Side-chain substitutions in a minibinder against a homing endonuclease domain

The target, a bacterial LAGLIDADG homing endonuclease domain-containing protein: MNKEEQIKFIEDNYPMEKHIRSKRYMRHTFFSKIETEMQAYLLGLYASDGNINEKRKTFRIHLSYDDAYIVNYFKDIICPTARTFVIERGKQKIGRHGEIYECATTYSVDINSTTLCQDLVALGLGYRKT

The starting design, a 75-residue minibinder: ERITVRELRELLREVLEDYESDDAFSVLIRLRHYFPGKSSRRRELFAALFAAVATGDREGVREIVEILLREADSQ

Folding the sequences together gives this model.
């Protein structure tokens, strides 16, 4: 299945539907069944850098601002109107020996969806404190 | 939990040897914390590995695993 065929398949089988509380349209079932390279690719990106709050049913991707294109890729495919955040932290004392590091500006997206979060938990990708 | 470079190499070879089994996906999920977004390229390679495993792309799995192993060795 080429990229154009995958986009069509996703549009047909994983439609945007209105989230009642936020009133945003999103593909709630995007991870309910992994059928395309695009879905598996995004699953891998989530697996690397994603997080969920199971209680709040909030999906989040949080990366360096240099990686904003990855965050926006998630947003544009799953929930194009989702809230995004830019966070500037500057220098922080975070080393084992008190070293000072320049913390990168970060960019994040939050998506509230019970189904999206439940499906990720079912795949073994729920919140994990490590 | 933390994974050593040796453990990472062993797990990536396991994926290469058995990528068509249900176990391959669970191995990739276990590795997610080792690829903490160190670079955009590495992150995208890991995501591409998920796609290759999900679609049974044997050459894709091999190529991506070999790249990741070389990068692990150079650290």

The site centered on the target helix running through Glu37, Tyr41, Gly44 and Asp49, flanked by Asp67 and Tyr69 on one side and a loop containing Gly124 and Leu125 on the other. The binder's third helix lay against that helix, while its second reached the loop. All structures and binding changes described here are a computational model's predictions, and none was observed in an experiment. Each design was compared with its parent, the best design up to that point.

1. The first design put histidine in place of binder Ala48, a third-helix residue that only grazed target Tyr41. After this substitution, the binder showed a predicted loss in affinity relative to the parent. The model could not place it reliably on the target. A bulky, polar ring may fit poorly here, though the contacts offered no firm explanation.

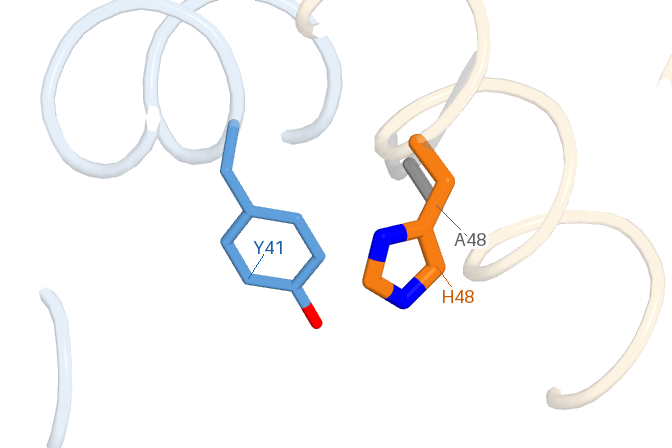
Histidine in place of binder Ala48 near target Tyr41, with the old side chain in gray, the new one in orange and target residues in blue. Throughout, dashed lines are the polar contacts of just the one model drawn; the discussion ignores those that don't recur across predictions.

2. Leucine went in place of Phe46, also on the binder's third helix, where the ring had brushed target Gly44 and Ser48. Predicted binding suffered, and no dependable bound arrangement emerged. Leucine is hydrophobic too, so the size or flat shape of the ring may have mattered more than its light contacts implied.

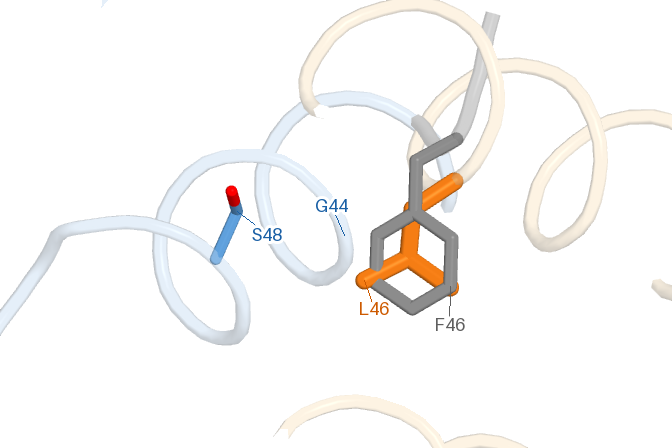
Leucine in place of binder Phe46, with target Gly44 and Ser48.

3. Aspartate in place of Arg32 altered the binder's second helix. The arginine had rested against target Ala47 and Leu125 and hydrogen-bonded to the backbone of Gly124. This variant was predicted to be much less able to bind, and its position on the target was uncertain. A short, negative side chain probably could not span the gap, nor could it donate a hydrogen bond to a backbone carbonyl.

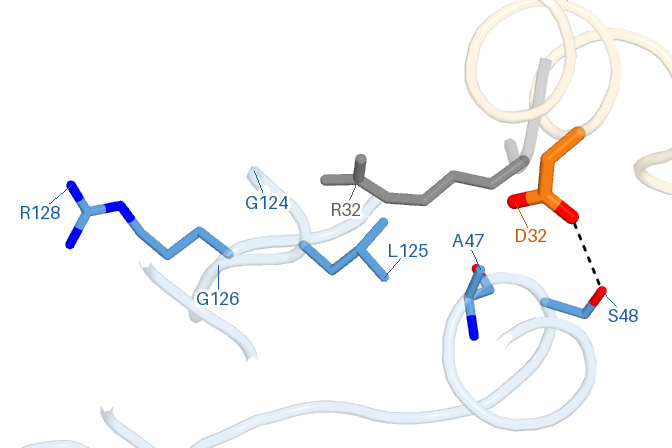
Aspartate in place of binder Arg32, with target Ala47, Ser48, Gly124, Leu125, Gly126 and Arg128.

4. Next came asparagine in place of binder Phe46, the residue lightly touching target Gly44 and Ser48. Modeling suggested that the binder lost affinity, with no trustworthy complex to inspect. A polar replacement and a nonpolar one had now both fallen short, which pointed to the aromatic ring as the useful feature.

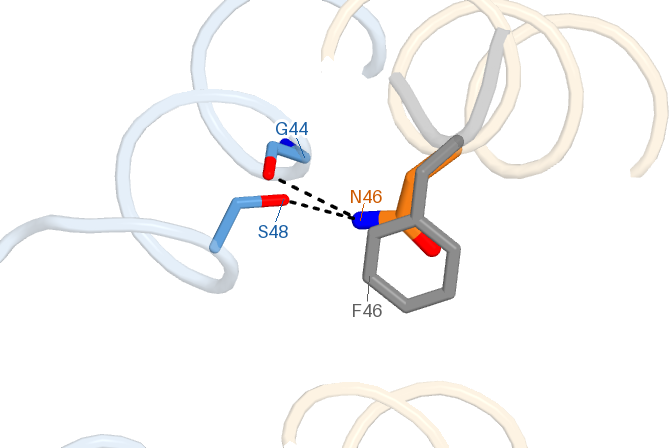
Asparagine in place of binder Phe46, with target Gly44 and Ser48.

5. This design combined tyrosine in place of binder Phe25, a second-helix residue with no consistent target contact, and glutamate in place of binder Ala54, which just reached target Ala40. After the pair of substitutions, the binder showed a large predicted loss in affinity and could not be positioned with confidence. Burying a hydroxyl could be costly, as could bringing a negative charge near target Glu37, but the two effects could not be separated.

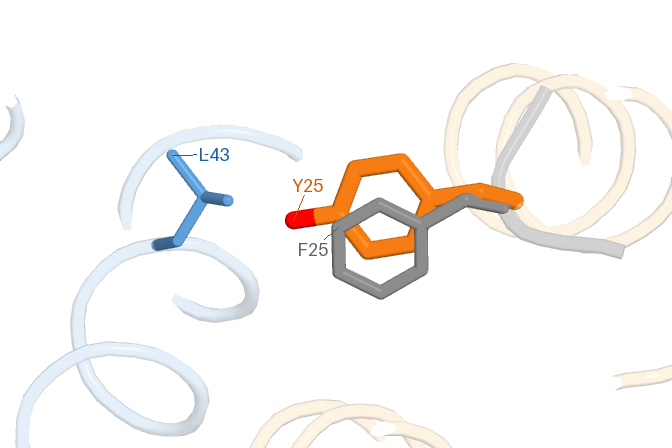
Tyrosine in place of binder Phe25 near target Leu43, with the variant laid onto the parent's pose.

6. Histidine went in place of Arg43 on the binder's third helix. The arginine had formed salt bridges with target Asp49 and Asp67 and leaned on Leu63. Binding suffered in the prediction, which left the docking unresolved. Histidine is shorter and mostly uncharged at neutral pH, so it was probably a weak partner for this acidic patch.

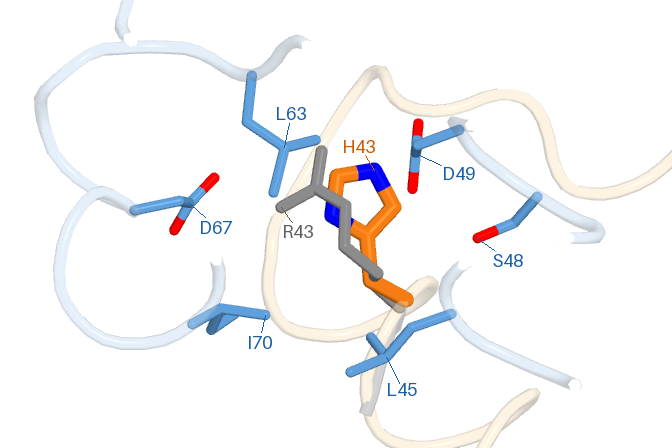
Histidine in place of binder Arg43, with target Leu45, Ser48, Asp49, Leu63, Asp67 and Ile70.

7. Tyrosine in place of binder Ala47 changed the middle of the third helix, where the methyl group nestled among target Tyr41, Gly44 and Leu45. The variant was expected to be far less able to bind, and the model found no convincing placement for it. Glycine lets a neighboring helix approach closely, and a large ring opposite it probably held the two apart.

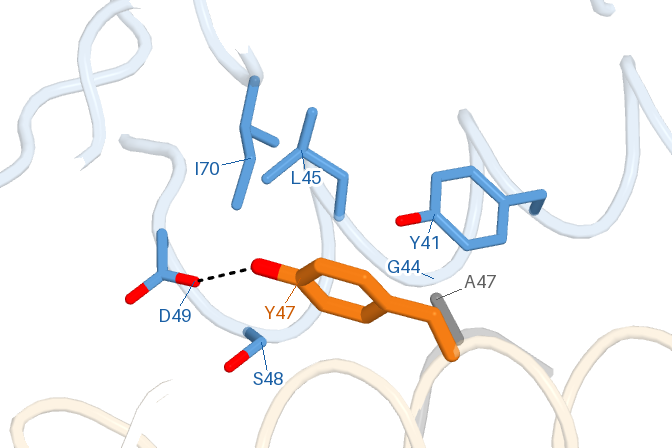
Tyrosine in place of binder Ala47, with target Tyr41, Gly44, Leu45, Ser48, Asp49 and Ile70.

8. Tyrosine in place of Pro36 was paired with methionine in place of Ala51. The proline sat in a binder loop without lasting target contact, while the alanine lay against target Glu37 and Tyr41. Modeling suggested that the binder lost affinity, and its bound geometry was unclear. Methionine may have been too long for the space, or the loop may have been disturbed; the design could not distinguish these.

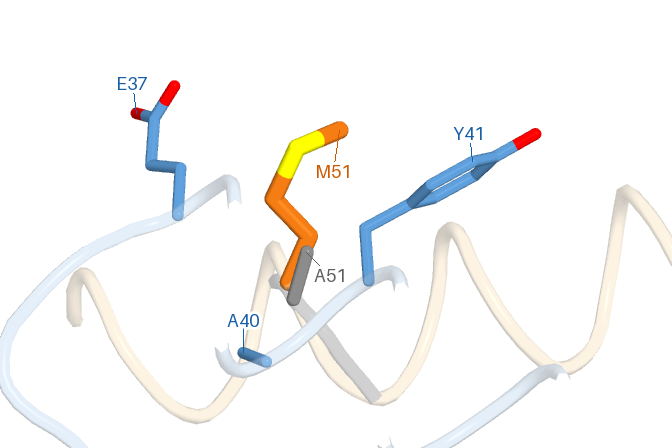
Methionine in place of binder Ala51, with target Glu37, Ala40 and Tyr41.

9. Asparagine went in place of binder Arg43, the partner of target Asp49 and Asp67, together with valine in place of binder Ala47, which faced target Tyr41, Gly44 and Leu45. Afterward the binder showed a steep predicted drop in affinity, again without a reliable complex. Losing the salt bridges was a plausible cause, given the histidine result, although this design alone could not clear the valine.

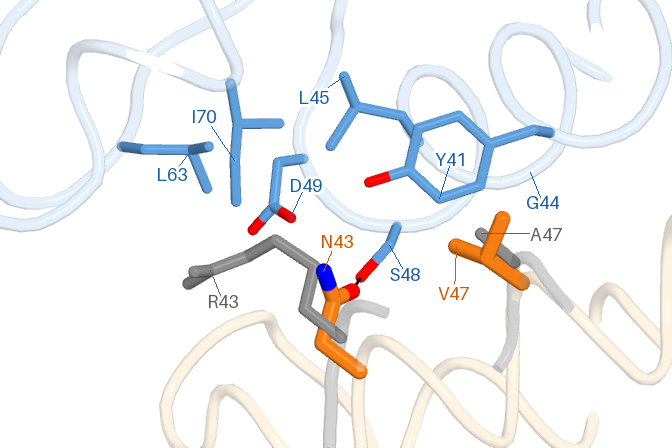
Asparagine in place of binder Arg43 and valine in place of Ala47, with target Tyr41, Gly44, Leu45, Ser48, Asp49, Leu63 and Ile70.

10. Valine in place of binder Ala51 enlarged the side chain lying against target Glu37 and Tyr41. Predicted binding improved greatly, and this design became the parent. Valine kept those contacts and added target Ala40, suggesting that its compact branch filled a shallow hollow. Elsewhere, binder Ile29 reached target Gly124 and binder Phe46 met target Ala47. The gain came even though binder Ser40 and Glu44 lost their hydrogen bonds to target Asp67 and Tyr69, respectively.

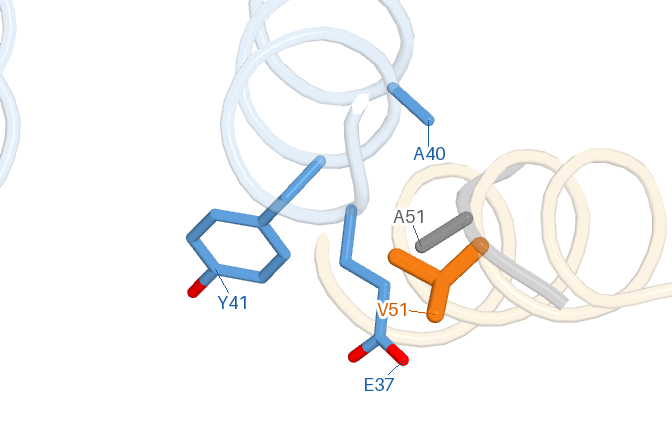
Valine in place of binder Ala51, with target Glu37, Ala40 and Tyr41.

11. Arginine went in place of Thr55, one turn farther along the binder's third helix, where threonine had touched target Glu37. The variant was predicted to be better able to bind and was carried forward with Val51. Arginine maintained the contact and added a salt bridge to Glu37, the likely source of the gain. Binder Val51 slipped away from target Ala40 and binder Phe46 from target Ala47, so neither contact seemed essential.

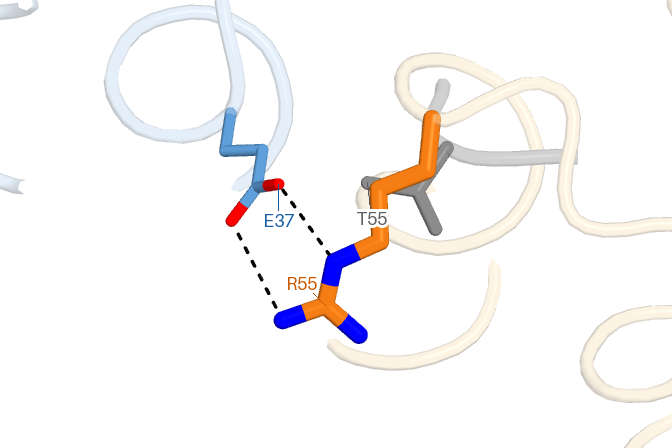
Arginine in place of binder Thr55, with target Glu37.

12. Phenylalanine in place of binder Ala54 introduced a ring where alanine had skimmed target Thr36 and Ala40. Modeling suggested that the binder retained about the same affinity, and the parent stayed. The ring spread across target Ile34, Glu35, Thr36, Glu37 and Ala40, but binder Ala47 lost touch with target Gly44 and binder Phe50 with target Ala40. New contact at the edge may have been offset by looser packing at the center.

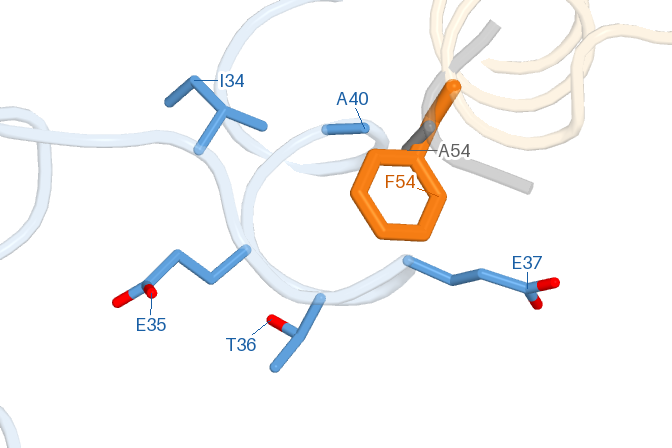
Phenylalanine in place of binder Ala54, with target Ile34, Glu35, Thr36, Glu37 and Ala40.

13. Valine in place of binder Ala47 was now tried alone, at the position cradled by target Tyr41, Gly44 and Leu45. After the substitution, the binder showed approximate parity with the parent in predicted affinity, so alanine was kept. Valine touched the same residues, while binder Glu44 lost a hydrogen bond to target Tyr41. The space apparently tolerated a little more bulk. That made Asn43 the likelier cause of the loss in design 9, although the parent had since changed.

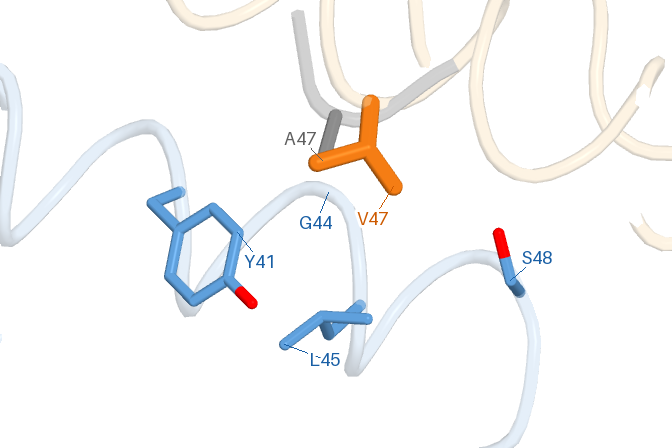
Valine in place of binder Ala47, with target Tyr41, Gly44, Leu45 and Ser48.

14. Tryptophan went in place of Phe50 on the binder's third helix, where the ring had covered target Ala40, Leu43 and Gly44. Predicted binding suffered badly. Tryptophan kept Leu43 and Gly44 but traded Ala40 for target Ala47 and Leu125. Binder Phe25 lost its contacts with target Ile34 and Ala40, and binder Ile29 left target Leu43. Binder Arg32 gained hydrogen bonds to the target backbone but came near the like charge of target Arg128. The larger ring seemed to have pushed the second helix out of position.

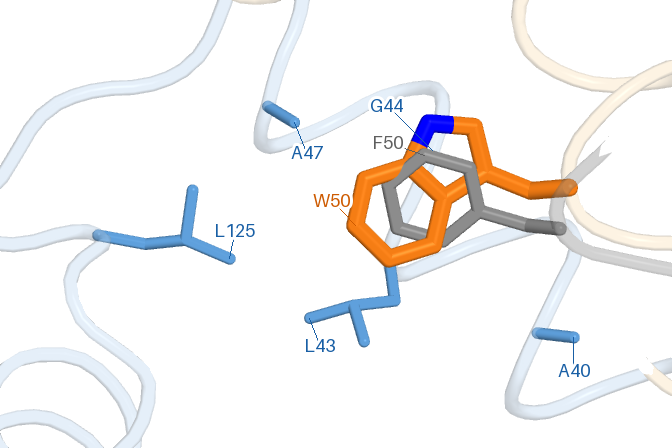
Tryptophan in place of binder Phe50, with target Ala40, Leu43, Gly44, Ala47 and Leu125.

15. Glycine in place of binder Pro36 accompanied tyrosine in place of binder Phe46. The loop proline had no persistent target contact, and the phenylalanine made glancing ones with target Gly44, Ala47 and Ser48. The variant was expected to bind better, and both substitutions passed into the new parent. Tyrosine settled against target Ala47 and Ser48, while glycine just reached Ser48. Keeping an aromatic ring fitted the lesson of designs 2 and 4, and glycine may have relaxed the loop, but neither could be credited alone.

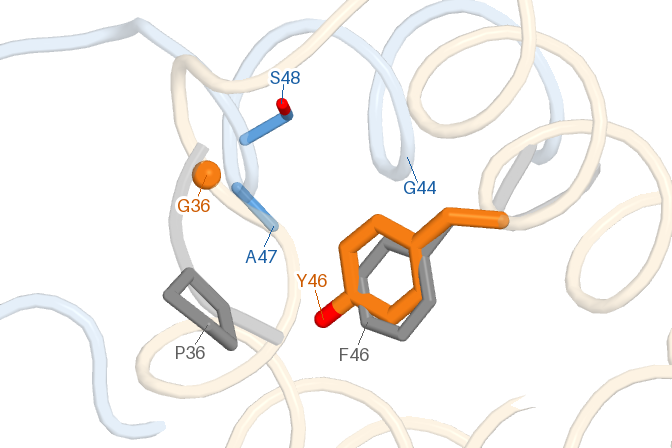
Tyrosine in place of binder Phe46 and glycine in place of Pro36, with target Gly44, Ala47 and Ser48.

16. Serine went in place of binder Arg32, which still lay along target Ala47 and Leu125 and hydrogen-bonded to the Gly124 backbone. Modeling suggested that the binder lost affinity, and the parent was retained. Serine touched target Ala47 and hydrogen-bonded to its backbone, but no longer reached Gly124 or Leu125. As with aspartate, a short side chain apparently could not replace arginine's hold on the loop.

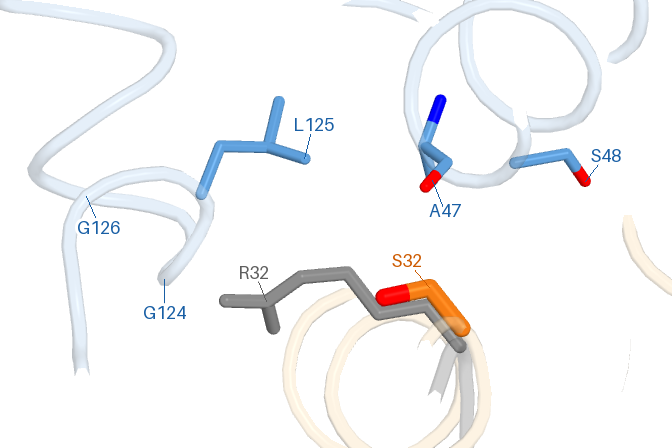
Serine in place of binder Arg32, with target Ala47, Ser48, Gly124, Leu125 and Gly126.

The best overall was design 15, which carried Gly36, Tyr46, Val51 and Arg55. It was predicted to bind far better than the starting design, with a confidently modeled interface.

Its sequence: ERITVRELRELLREVLEDYESDDAFSVLIRLRHYFGGKSSRRRELYAALFVAVARGDREGVREIVEILLREADSQ

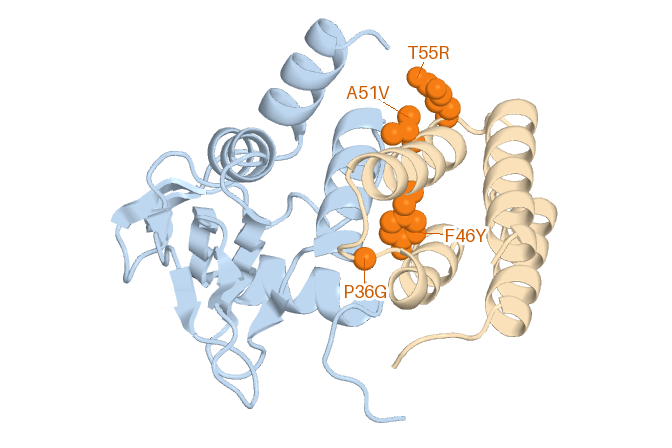
The whole final complex, with the target in pale blue, the binder in pale orange and the side chains that differ from the start as orange spheres.

The predictions favored a closely fitted hydrophobic center against the target helix. That meant alanine or valine at binder position 47, opposite target Gly44, and valine at 51, against target Glu37 and Tyr41. It also meant phenylalanine at 50 over target Leu43 and an aromatic ring at 46 beside target Ala47 and Ser48, with tyrosine tested only alongside Gly36. Binder Phe25 and Ile29 completed the packing around target Leu43.

Around that center, the predictions favored long, positively charged side chains: binder Arg43 for target Asp49 and Asp67, Arg55 for target Glu37, and Arg32 for the loop at target Gly124 and Leu125. They argued against shortening the arginines at 32 and 43, removing the ring at 46, or introducing tyrosine at 47, histidine at 48 or tryptophan at 50. Extra contact alone, as with phenylalanine at 54, brought no predicted benefit.